# Design review: a minibinder for protoporphyrinogen IX dehydrogenase

The starting design is a helical minibinder of 76 residues that rests mainly on its second helix against the target, protoporphyrinogen IX dehydrogenase [quinone] from Cohaesibacter.

Target sequence: MAKIALFFVSQDGQTNKIAHTLSSHLTSSAHRVTLFDLRDTAVSASDIEEADLVIVLAAIRYGFHLKPAERFLSTYGDKLCKKPLVMLSVNLTARKPHKRTIEHSVYLQKWLKRHPLEPRIVRAIAGKLDYPSYRFFDRFMIQLIMRITKGPTDPSVTVEFTDWDQVKELAEEISQLV

Starting binder: QTAEELLQDIVDDDGIERLAFFYYRRFLFGDDDDDDDEEELEEFLAEYGPDIVDLVQRVLESFFREFFSRFRRRRR

Predicted starting complex, target first:
Amino acid sequence: MAKIALFFVSQDGQTNKIAHTLSSHLTSSAHRVTLFDLRDTAVSASDIEEADLVIVLAAIRYGFHLKPAERFLSTYGDKLCKKPLVMLSVNLTARKPHKRTIEHSVYLQKWLKRHPLEPRIVRAIAGKLDYPSYRFFDRFMIQLIMRITKGPTDPSVTVEFTDWDQVKELAEEISQLV
Amino acid sequence: QTAEELLQDIVDDDGIERLAFFYYRRFLFGDDDDDDDEEELEEFLAEYGPDIVDLVQRVLESFFREFFSRFRRRRR
Repeated sequence: MAKIALFFVSQDGQTNKIAHTLSSHLTSSAHRVTLFDLRDTAVSASDIEEADLVIVLAAIRYGFHLKPAERFLSTYGDKLCKKPLVMLSVNLTARKPHKRTIEHSVYLQKWLKRHPLEPRIVRAIAGKLDYPSYRFFDRFMIQLIMRITKGPTDPSVTVEFTDWDQVKELAEEISQLV
Repeated sequence: QTAEELLQDIVDDDGIERLAFFYYRRFLFGDDDDDDDEEELEEFLAEYGPDIVDLVQRVLESFFREFFSRFRRRRR
């Protein structure tokens, strides 16, 4: 039994869904998981120090990881580097399986360059494409990106790209670290 | 061979997203001196060279101009 601290940023529903699904798999493997939503929770050094492993799960918005996650990584870097660390990025490019690893994902490469914390696992997970929820200009930009990258462009659709088998496999990989 | 097909042959999905959001952030927030935007442009130039970055920028600007032309017409 390991104490796992999972820090995530709740801005859209998909990152929250991934966080809870990952937590459920880890709990089923007899680990104790504490969820911290970086939007709403004041985090202390003891939340990191008491954990056997730390997970950070952050989505990309407008080309960058969400600021609460970036501030967390910067603020607690000295504590985080002393723990087994898992960094998980939620982004639409990961709908293509080769874009899920550090070797092929520029988002992951830049994330580690900014935060040189030596995580045990760094991975990208595909999120959800939800055109009905987007603001007008955001929708147009996503349609343009999808048109060029050969993804869905129908502004009435919702597509969940998340590979739930990947999330389960990640839970197994994380369990082997502790 | 369309401009879209040319872009896909030259620039990977990450590059397309990063450049599209680079221009979108400048549209939303202006040409402020943002360290992240400067770093992003330097990385594009190092990765692709100035000719390819300029080509991608021109294609994206063309899409933005077409969108704004239709948007302005609808508002009138």

The binder's second and fourth helices cover a largely hydrophobic stretch of the target, from Phe136 to Ile148. The second also reaches target Tyr62 and Tyr107, while acidic binder residues meet target Lys96, Lys99, Lys110 and Arg147.

Every structure and binding effect here is computed, not measured. Each mutant is built on and compared with the template, the best design up to that point.

## 1. Positions 24 and 39

The binder takes tryptophan in place of Tyr24 and aspartate in place of Glu39. Tyr24 lies against target Tyr62, Phe137 and Met141 and hydrogen-bonds to Asp138; Glu39 has no steady partner.

Predicted affinity falls, and the mutant has no reliable placement. Losing the tyrosine hydroxyl is the likelier cause, though the mutations are not separated.

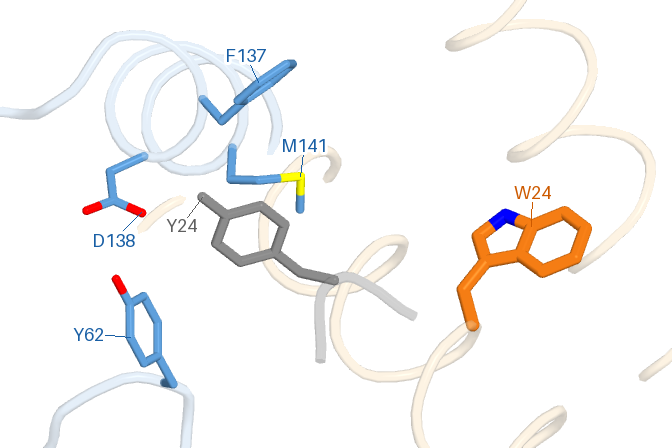
Tryptophan (orange) in place of Tyr24 (gray), overlaid on the template's pose, with target Tyr62, Phe137, Asp138 and Met141 (blue). Here and below, any dashes link polar atoms that lie close in one sampled model; some don't hold up in repeat predictions, and the text doesn't count them.

## 2. Position 21

Lysine goes in place of Phe21, a second-helix residue that touches target Tyr62, Gly63, Ile142 and Ile145.

Predicted binding is weaker, with the pose left uncertain. A charged amine probably suits this nonpolar patch poorly.

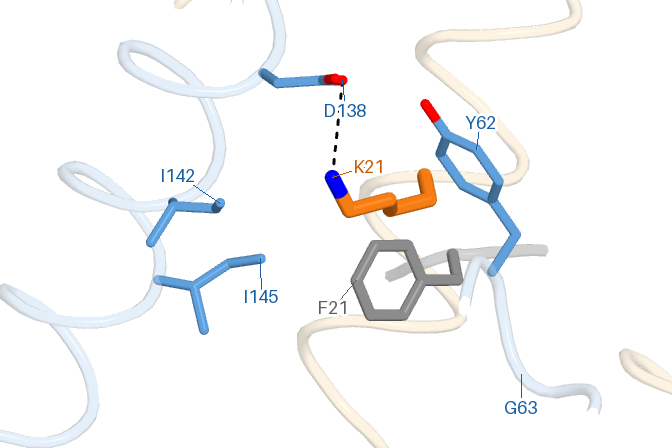
Lysine in place of Phe21, with target Tyr62, Gly63, Ile142 and Ile145.

## 3. Positions 16 and 24

This mutant has leucine in place of Ile16, which rests on target Ile148 and Thr149, and lysine in place of Tyr24, the partner of target Asp138.

The modelled interface deteriorates, and no clear binding mode emerges. Lysine could pair with the aspartate but lacks a ring for packing; the leucine may also contribute.

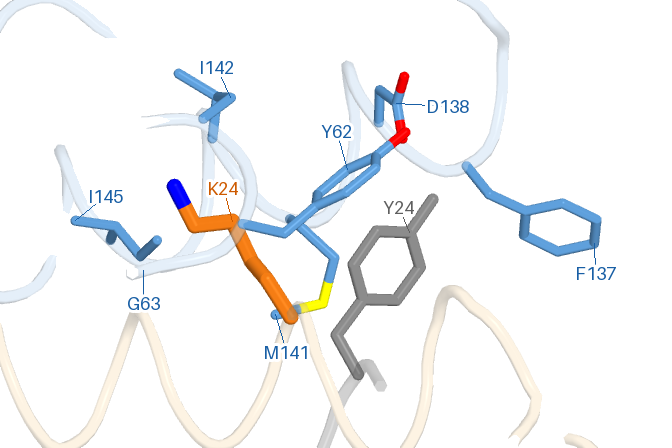
Lysine in place of Tyr24, overlaid on the template's pose, with target Tyr62, Phe137, Asp138 and Met141.

## 4. Position 18

The mutation is glutamine in place of Arg18, which lies along target Val106 and Tyr107, near the like charge of Lys110.

Predicted affinity decreases, and the binder's position becomes doubtful. Arginine's long chain and flat guanidinium group may offer packing that outweighs the repulsion.

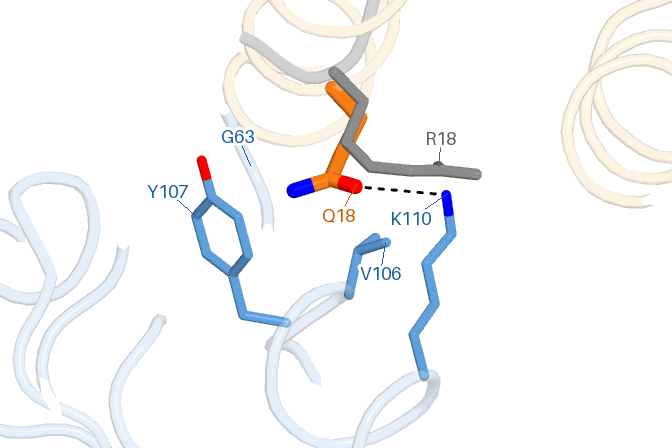
Glutamine in place of Arg18, with target Val106, Tyr107 and Lys110.

## 5. Positions 14 and 20

The second helix receives glutamate in place of Asp14 and valine in place of Ala20. Asp14 forms a salt bridge with target Lys99 and hydrogen-bonds to Thr93 and the Val106 backbone; Ala20 touches target Ile145.

Predicted affinity rises sharply, and both mutations enter the template. Glu14 gives up the hydrogen bond to target Thr93, keeps the other polar links and reaches Tyr107. Val20 adds target Met141, and binder Phe63 now meets target Phe140 and Met141, although binder Gln8 loses a hydrogen bond. Fuller packing plausibly explains the gain, but neither mutation can be credited alone.

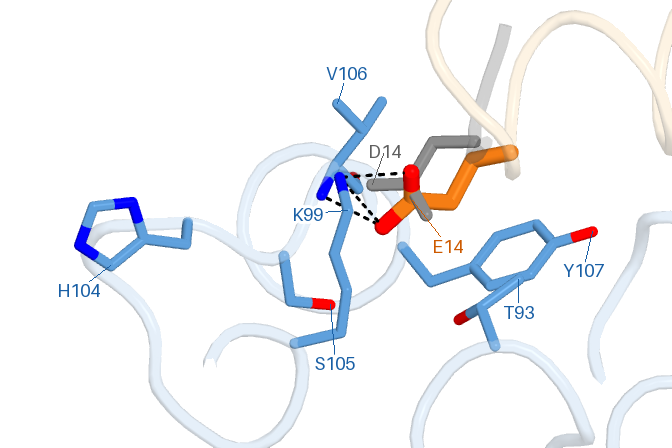
Glutamate in place of Asp14, with target Thr93, Lys99, Val106 and Tyr107.

## 6. Positions 14 and 20

Isoleucine goes in place of both Glu14, the partner of target Lys99, and Val20, which touches target Met141 and Ile145.

Predicted binding is much weaker, without a dependable pose. Ile14 cannot form the salt bridge, and Ile20 may be too bulky; either could be responsible.

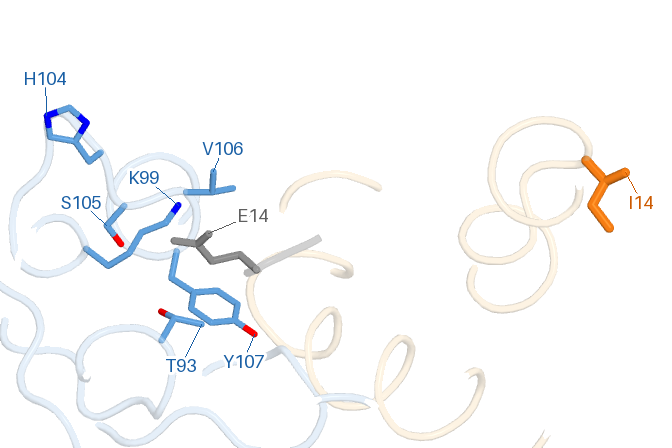
Isoleucine in place of Glu14, overlaid on the template's pose, with target Thr93, Lys99, Val106 and Tyr107.

## 7. Position 64

The fourth helix takes tyrosine in place of binder Phe64, which leans on target Met141.

The mutation is predicted to destabilize the complex. Tyr64 finds no steady partner, and binder Phe63 also loses target Met141. The added hydroxyl may be hard to accommodate in these hydrophobic surroundings.

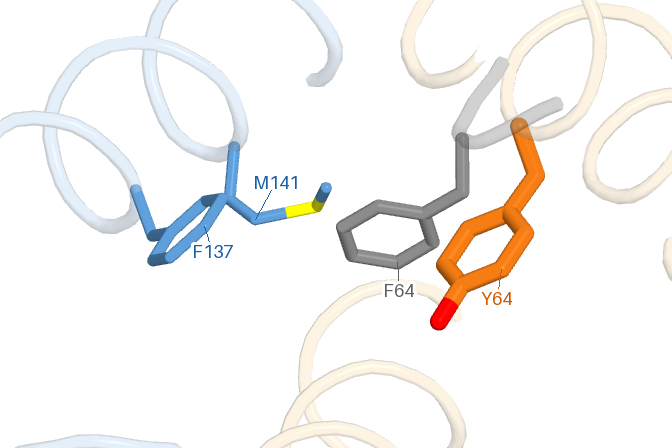
Tyrosine in place of binder Phe64, with target Phe137 and Met141.

## 8. Position 16

Threonine goes in place of Ile16, which in this template contacts target Ile145, Ile148 and Thr149.

Predicted affinity falls steeply, and the placement is unreliable. Threonine retains the branching but is smaller and polar, so it probably covers the target's isoleucines poorly.

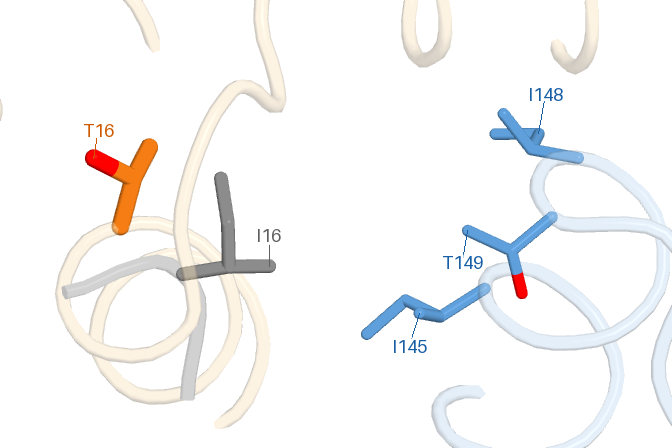
Threonine in place of Ile16, with target Ile145, Ile148 and Thr149.

## 9. Positions 17 and 47

The mutant carries leucine in place of Glu17 and phenylalanine in place of Glu47. Glu17 hydrogen-bonds to target Tyr107 and touches Ile145; Glu47, on the third helix, pairs with target Lys110.

The modelled interface deteriorates markedly, leaving no trustworthy pose. Neither replacement can keep its predecessor's polar interaction, and both losses may matter.

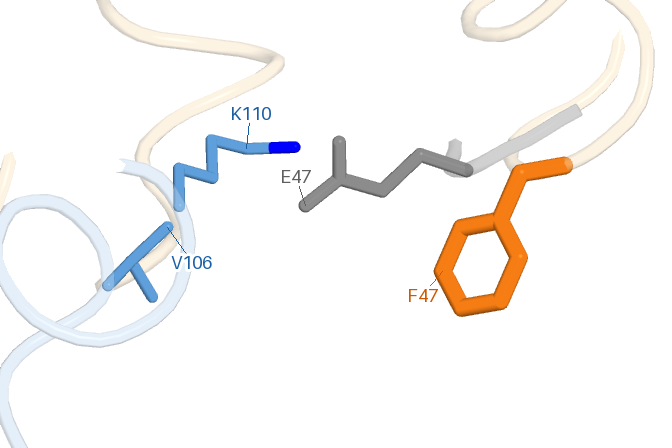
Phenylalanine in place of Glu47, overlaid on the template's pose, with target Val106 and Lys110.

## 10. Positions 17 and 67

Leucine in place of Glu17, the partner of target Tyr107, now comes with aspartate in place of Phe67, which rests on target Phe140.

Predicted affinity decreases greatly, and the binding mode is unresolved. A carboxylate should be a poor neighbour for that ring, but the missing Glu17 hydrogen bond could also account for the result.

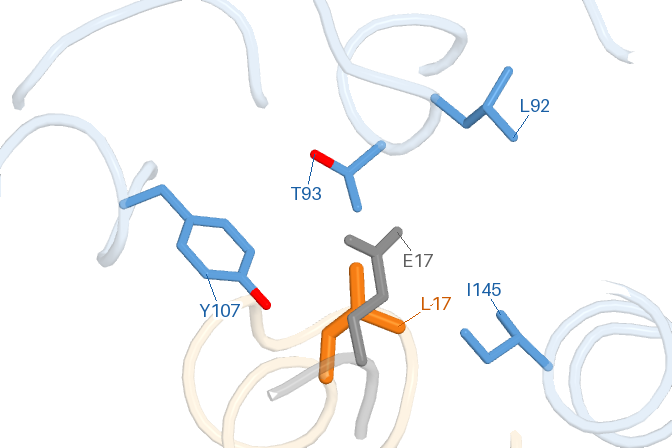
Leucine in place of Glu17, with target Leu92, Thr93, Tyr107 and Ile145.

## 11. Position 17

The only mutation is methionine in place of Glu17, beside target Tyr107 and Ile145.

Predicted binding is far weaker, again with an uncertain pose. This isolates the position and, consistent with both leucine mutants, suggests that hydrophobic bulk cannot replace the carboxylate's hydrogen bond.

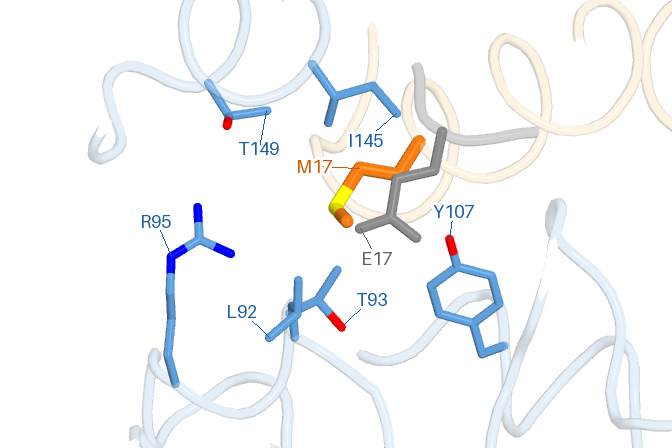
Methionine in place of Glu17, with target Thr93, Tyr107 and Ile145.

## 12. Position 24

Arginine goes in place of Tyr24, which packs among target Tyr62, Phe137 and Met141 while hydrogen-bonding to Asp138.

This is predicted to destabilize the complex severely, and no convincing placement remains. Taken with the tryptophan and lysine mutants, it suggests that the site favors tyrosine's combination of ring and hydroxyl.

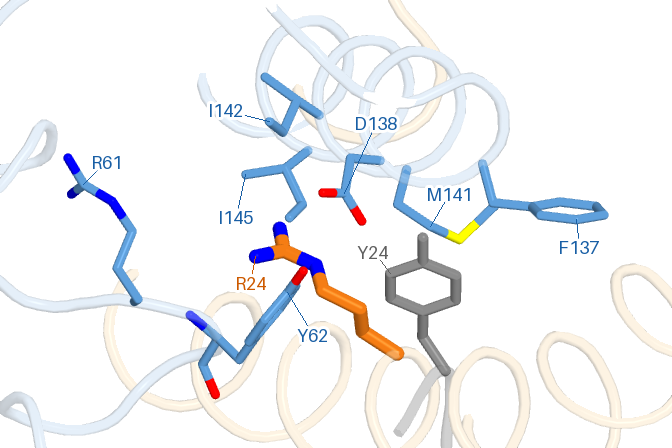
Arginine in place of Tyr24, overlaid on the template's pose, with target Tyr62, Phe137, Asp138 and Met141.

## 13. Position 68

The fourth helix takes leucine in place of Phe68, which touches target Phe137.

Predicted affinity is essentially unchanged, and the template keeps Phe68. Leu68 makes no steady contact with the target, so the ring's contact seems dispensable.

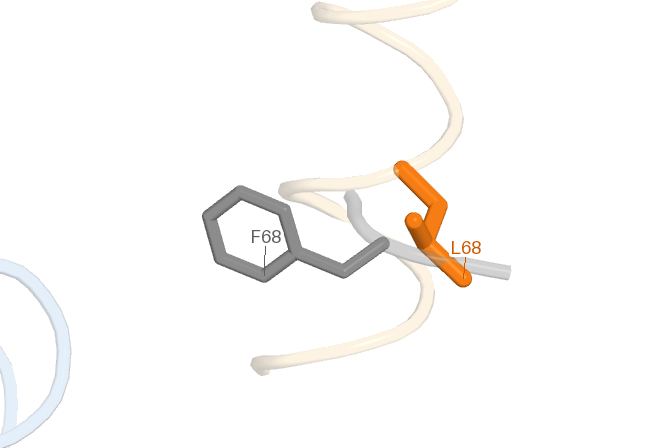
Leucine in place of Phe68, with the template overlaid on the mutant's pose and no target residue near enough to draw.

## 14. Positions 21 and 68

This mutant combines arginine in place of Phe21, which contacts target Tyr62 and Ile145, with threonine in place of Phe68, next to target Phe137.

Predicted affinity falls a long way, and the pose is in doubt. The earlier lysine mutant points to charge at position 21, though the threonine may add to the loss.

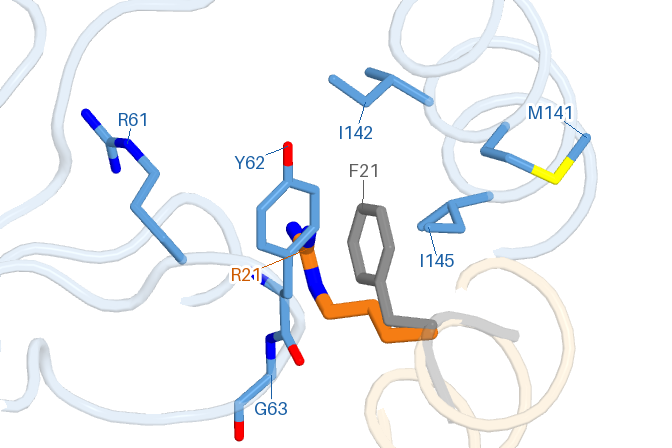
Arginine in place of Phe21, overlaid on the template's pose, with target Tyr62, Met141 and Ile145.

## 15. Positions 7 and 12

The binder takes methionine in place of Leu7, which grazes target Ile148, and tryptophan in place of Asp12, a loop residue only lightly touching target Lys99 and Val106.

The modelled interface deteriorates badly, with no settled placement. Such marginal contacts do not explain so large an effect.

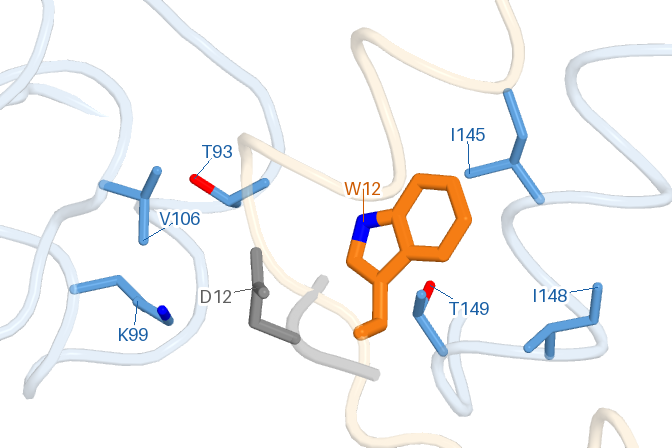
Tryptophan in place of Asp12, overlaid on the template's pose, with target Thr93, Lys99 and Val106.

## 16. Positions 18 and 68

Histidine goes in place of Arg18, now against target Gly63, Tyr107 and Lys110, and aspartate in place of Phe68, beside target Phe137.

Predicted binding is much weaker, and the complex has no dependable arrangement. Like glutamine, histidine may lack arginine's reach, but a charge among the fourth helix's aromatic residues could also be costly.

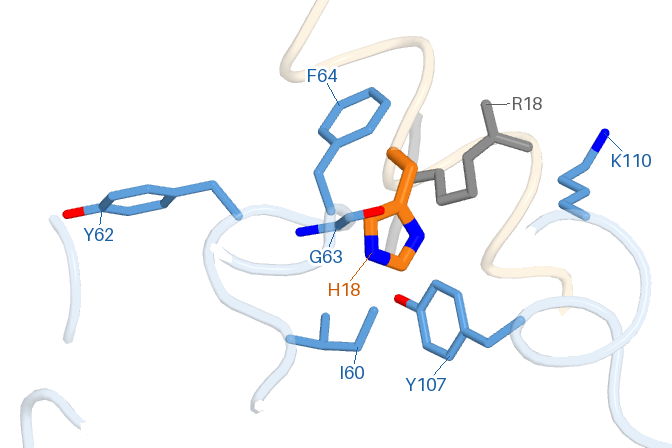
Histidine in place of Arg18, overlaid on the template's pose, with target Gly63, Tyr107 and Lys110.

## 17. Positions 8 and 71

The mutations are glycine in place of Gln8, which touches target Ile148 and Lys150 from the first helix, and asparagine in place of Phe71, which touches target Phe137.

Predicted affinity increases, and the template adopts both. Gly8 only brushes target Ile148, and Asn71 has no steady partner. The contacts do not explain the gain or show which mutation produces it.

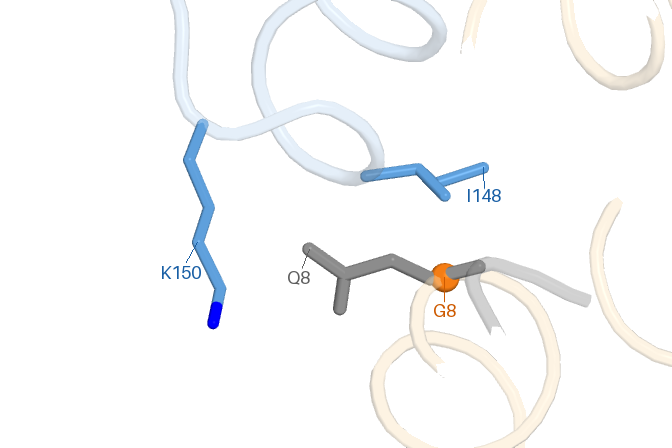
Glycine in place of Gln8, with target Ile148 and Lys150.

## 18. Position 60

The fourth helix receives phenylalanine in place of Leu60, which is in faint contact with target Met141 and Leu144.

The modelled interface improves, and the mutation is kept. Phe60 itself only skims target Leu144, but binder Val20 gains that residue, binder Glu17 regains target Thr93, and binder Asp9 pairs with target Lys150. Binder Ile16 and Phe63 lose target Ile145 and Met141, respectively. The ring may act indirectly by adjusting how the helices sit.

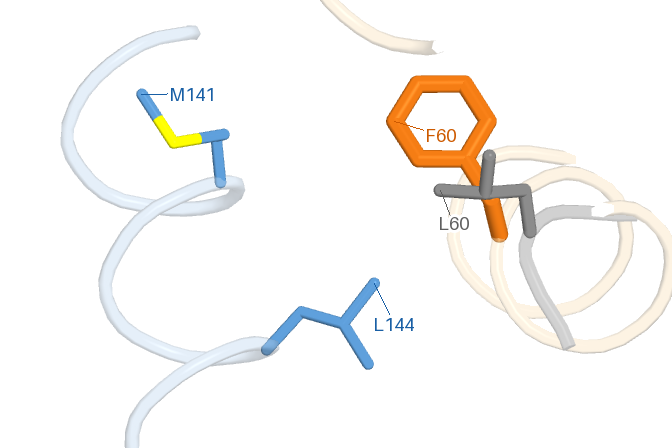
Phenylalanine in place of Leu60, with target Met141 and Leu144.

## The resulting design

The best design carries Gly8, Glu14, Val20, Phe60 and Asn71. Its modelled interface is confident, and its predicted binding is far stronger than that of the starting design.

Final binder: QTAEELLGDIVDDEGIERLVFFYYRRFLFGDDDDDDDEEELEEFLAEYGPDIVDLVQRVFESFFREFFSRNRRRRR

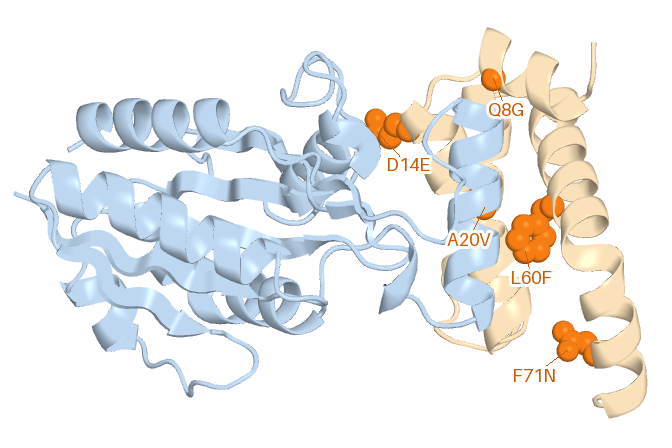
The final complex, with the target pale blue, the binder pale orange and side chains that differ from the start as orange spheres.

## What this target wants

The predictions favor a second helix that combines hydrophobic packing with well-placed polar groups. Binder Ile16 and Phe21 cover the target around Ile148, Ile145 and Tyr62, while binder Tyr24 supplies both a ring and hydrogen bonding to target Asp138. Binder Glu17 bonds to target Tyr107, with the long side chain of binder Arg18 alongside. Glu14, facing target Lys99, and Val20, facing target Met141, are favored as a pair.

On the fourth helix, binder Phe63, Phe64 and Phe67 cover the region around target Phe140, and position 60 prefers phenylalanine to leucine. Positions 8, 68 and 71 appear able to give up their contacts.

The predictions argue against positive charge at binder positions 21 and 24, a hydrophobic residue at 17, a small polar one at 16, a shorter side chain at 18 and an added hydroxyl at 64.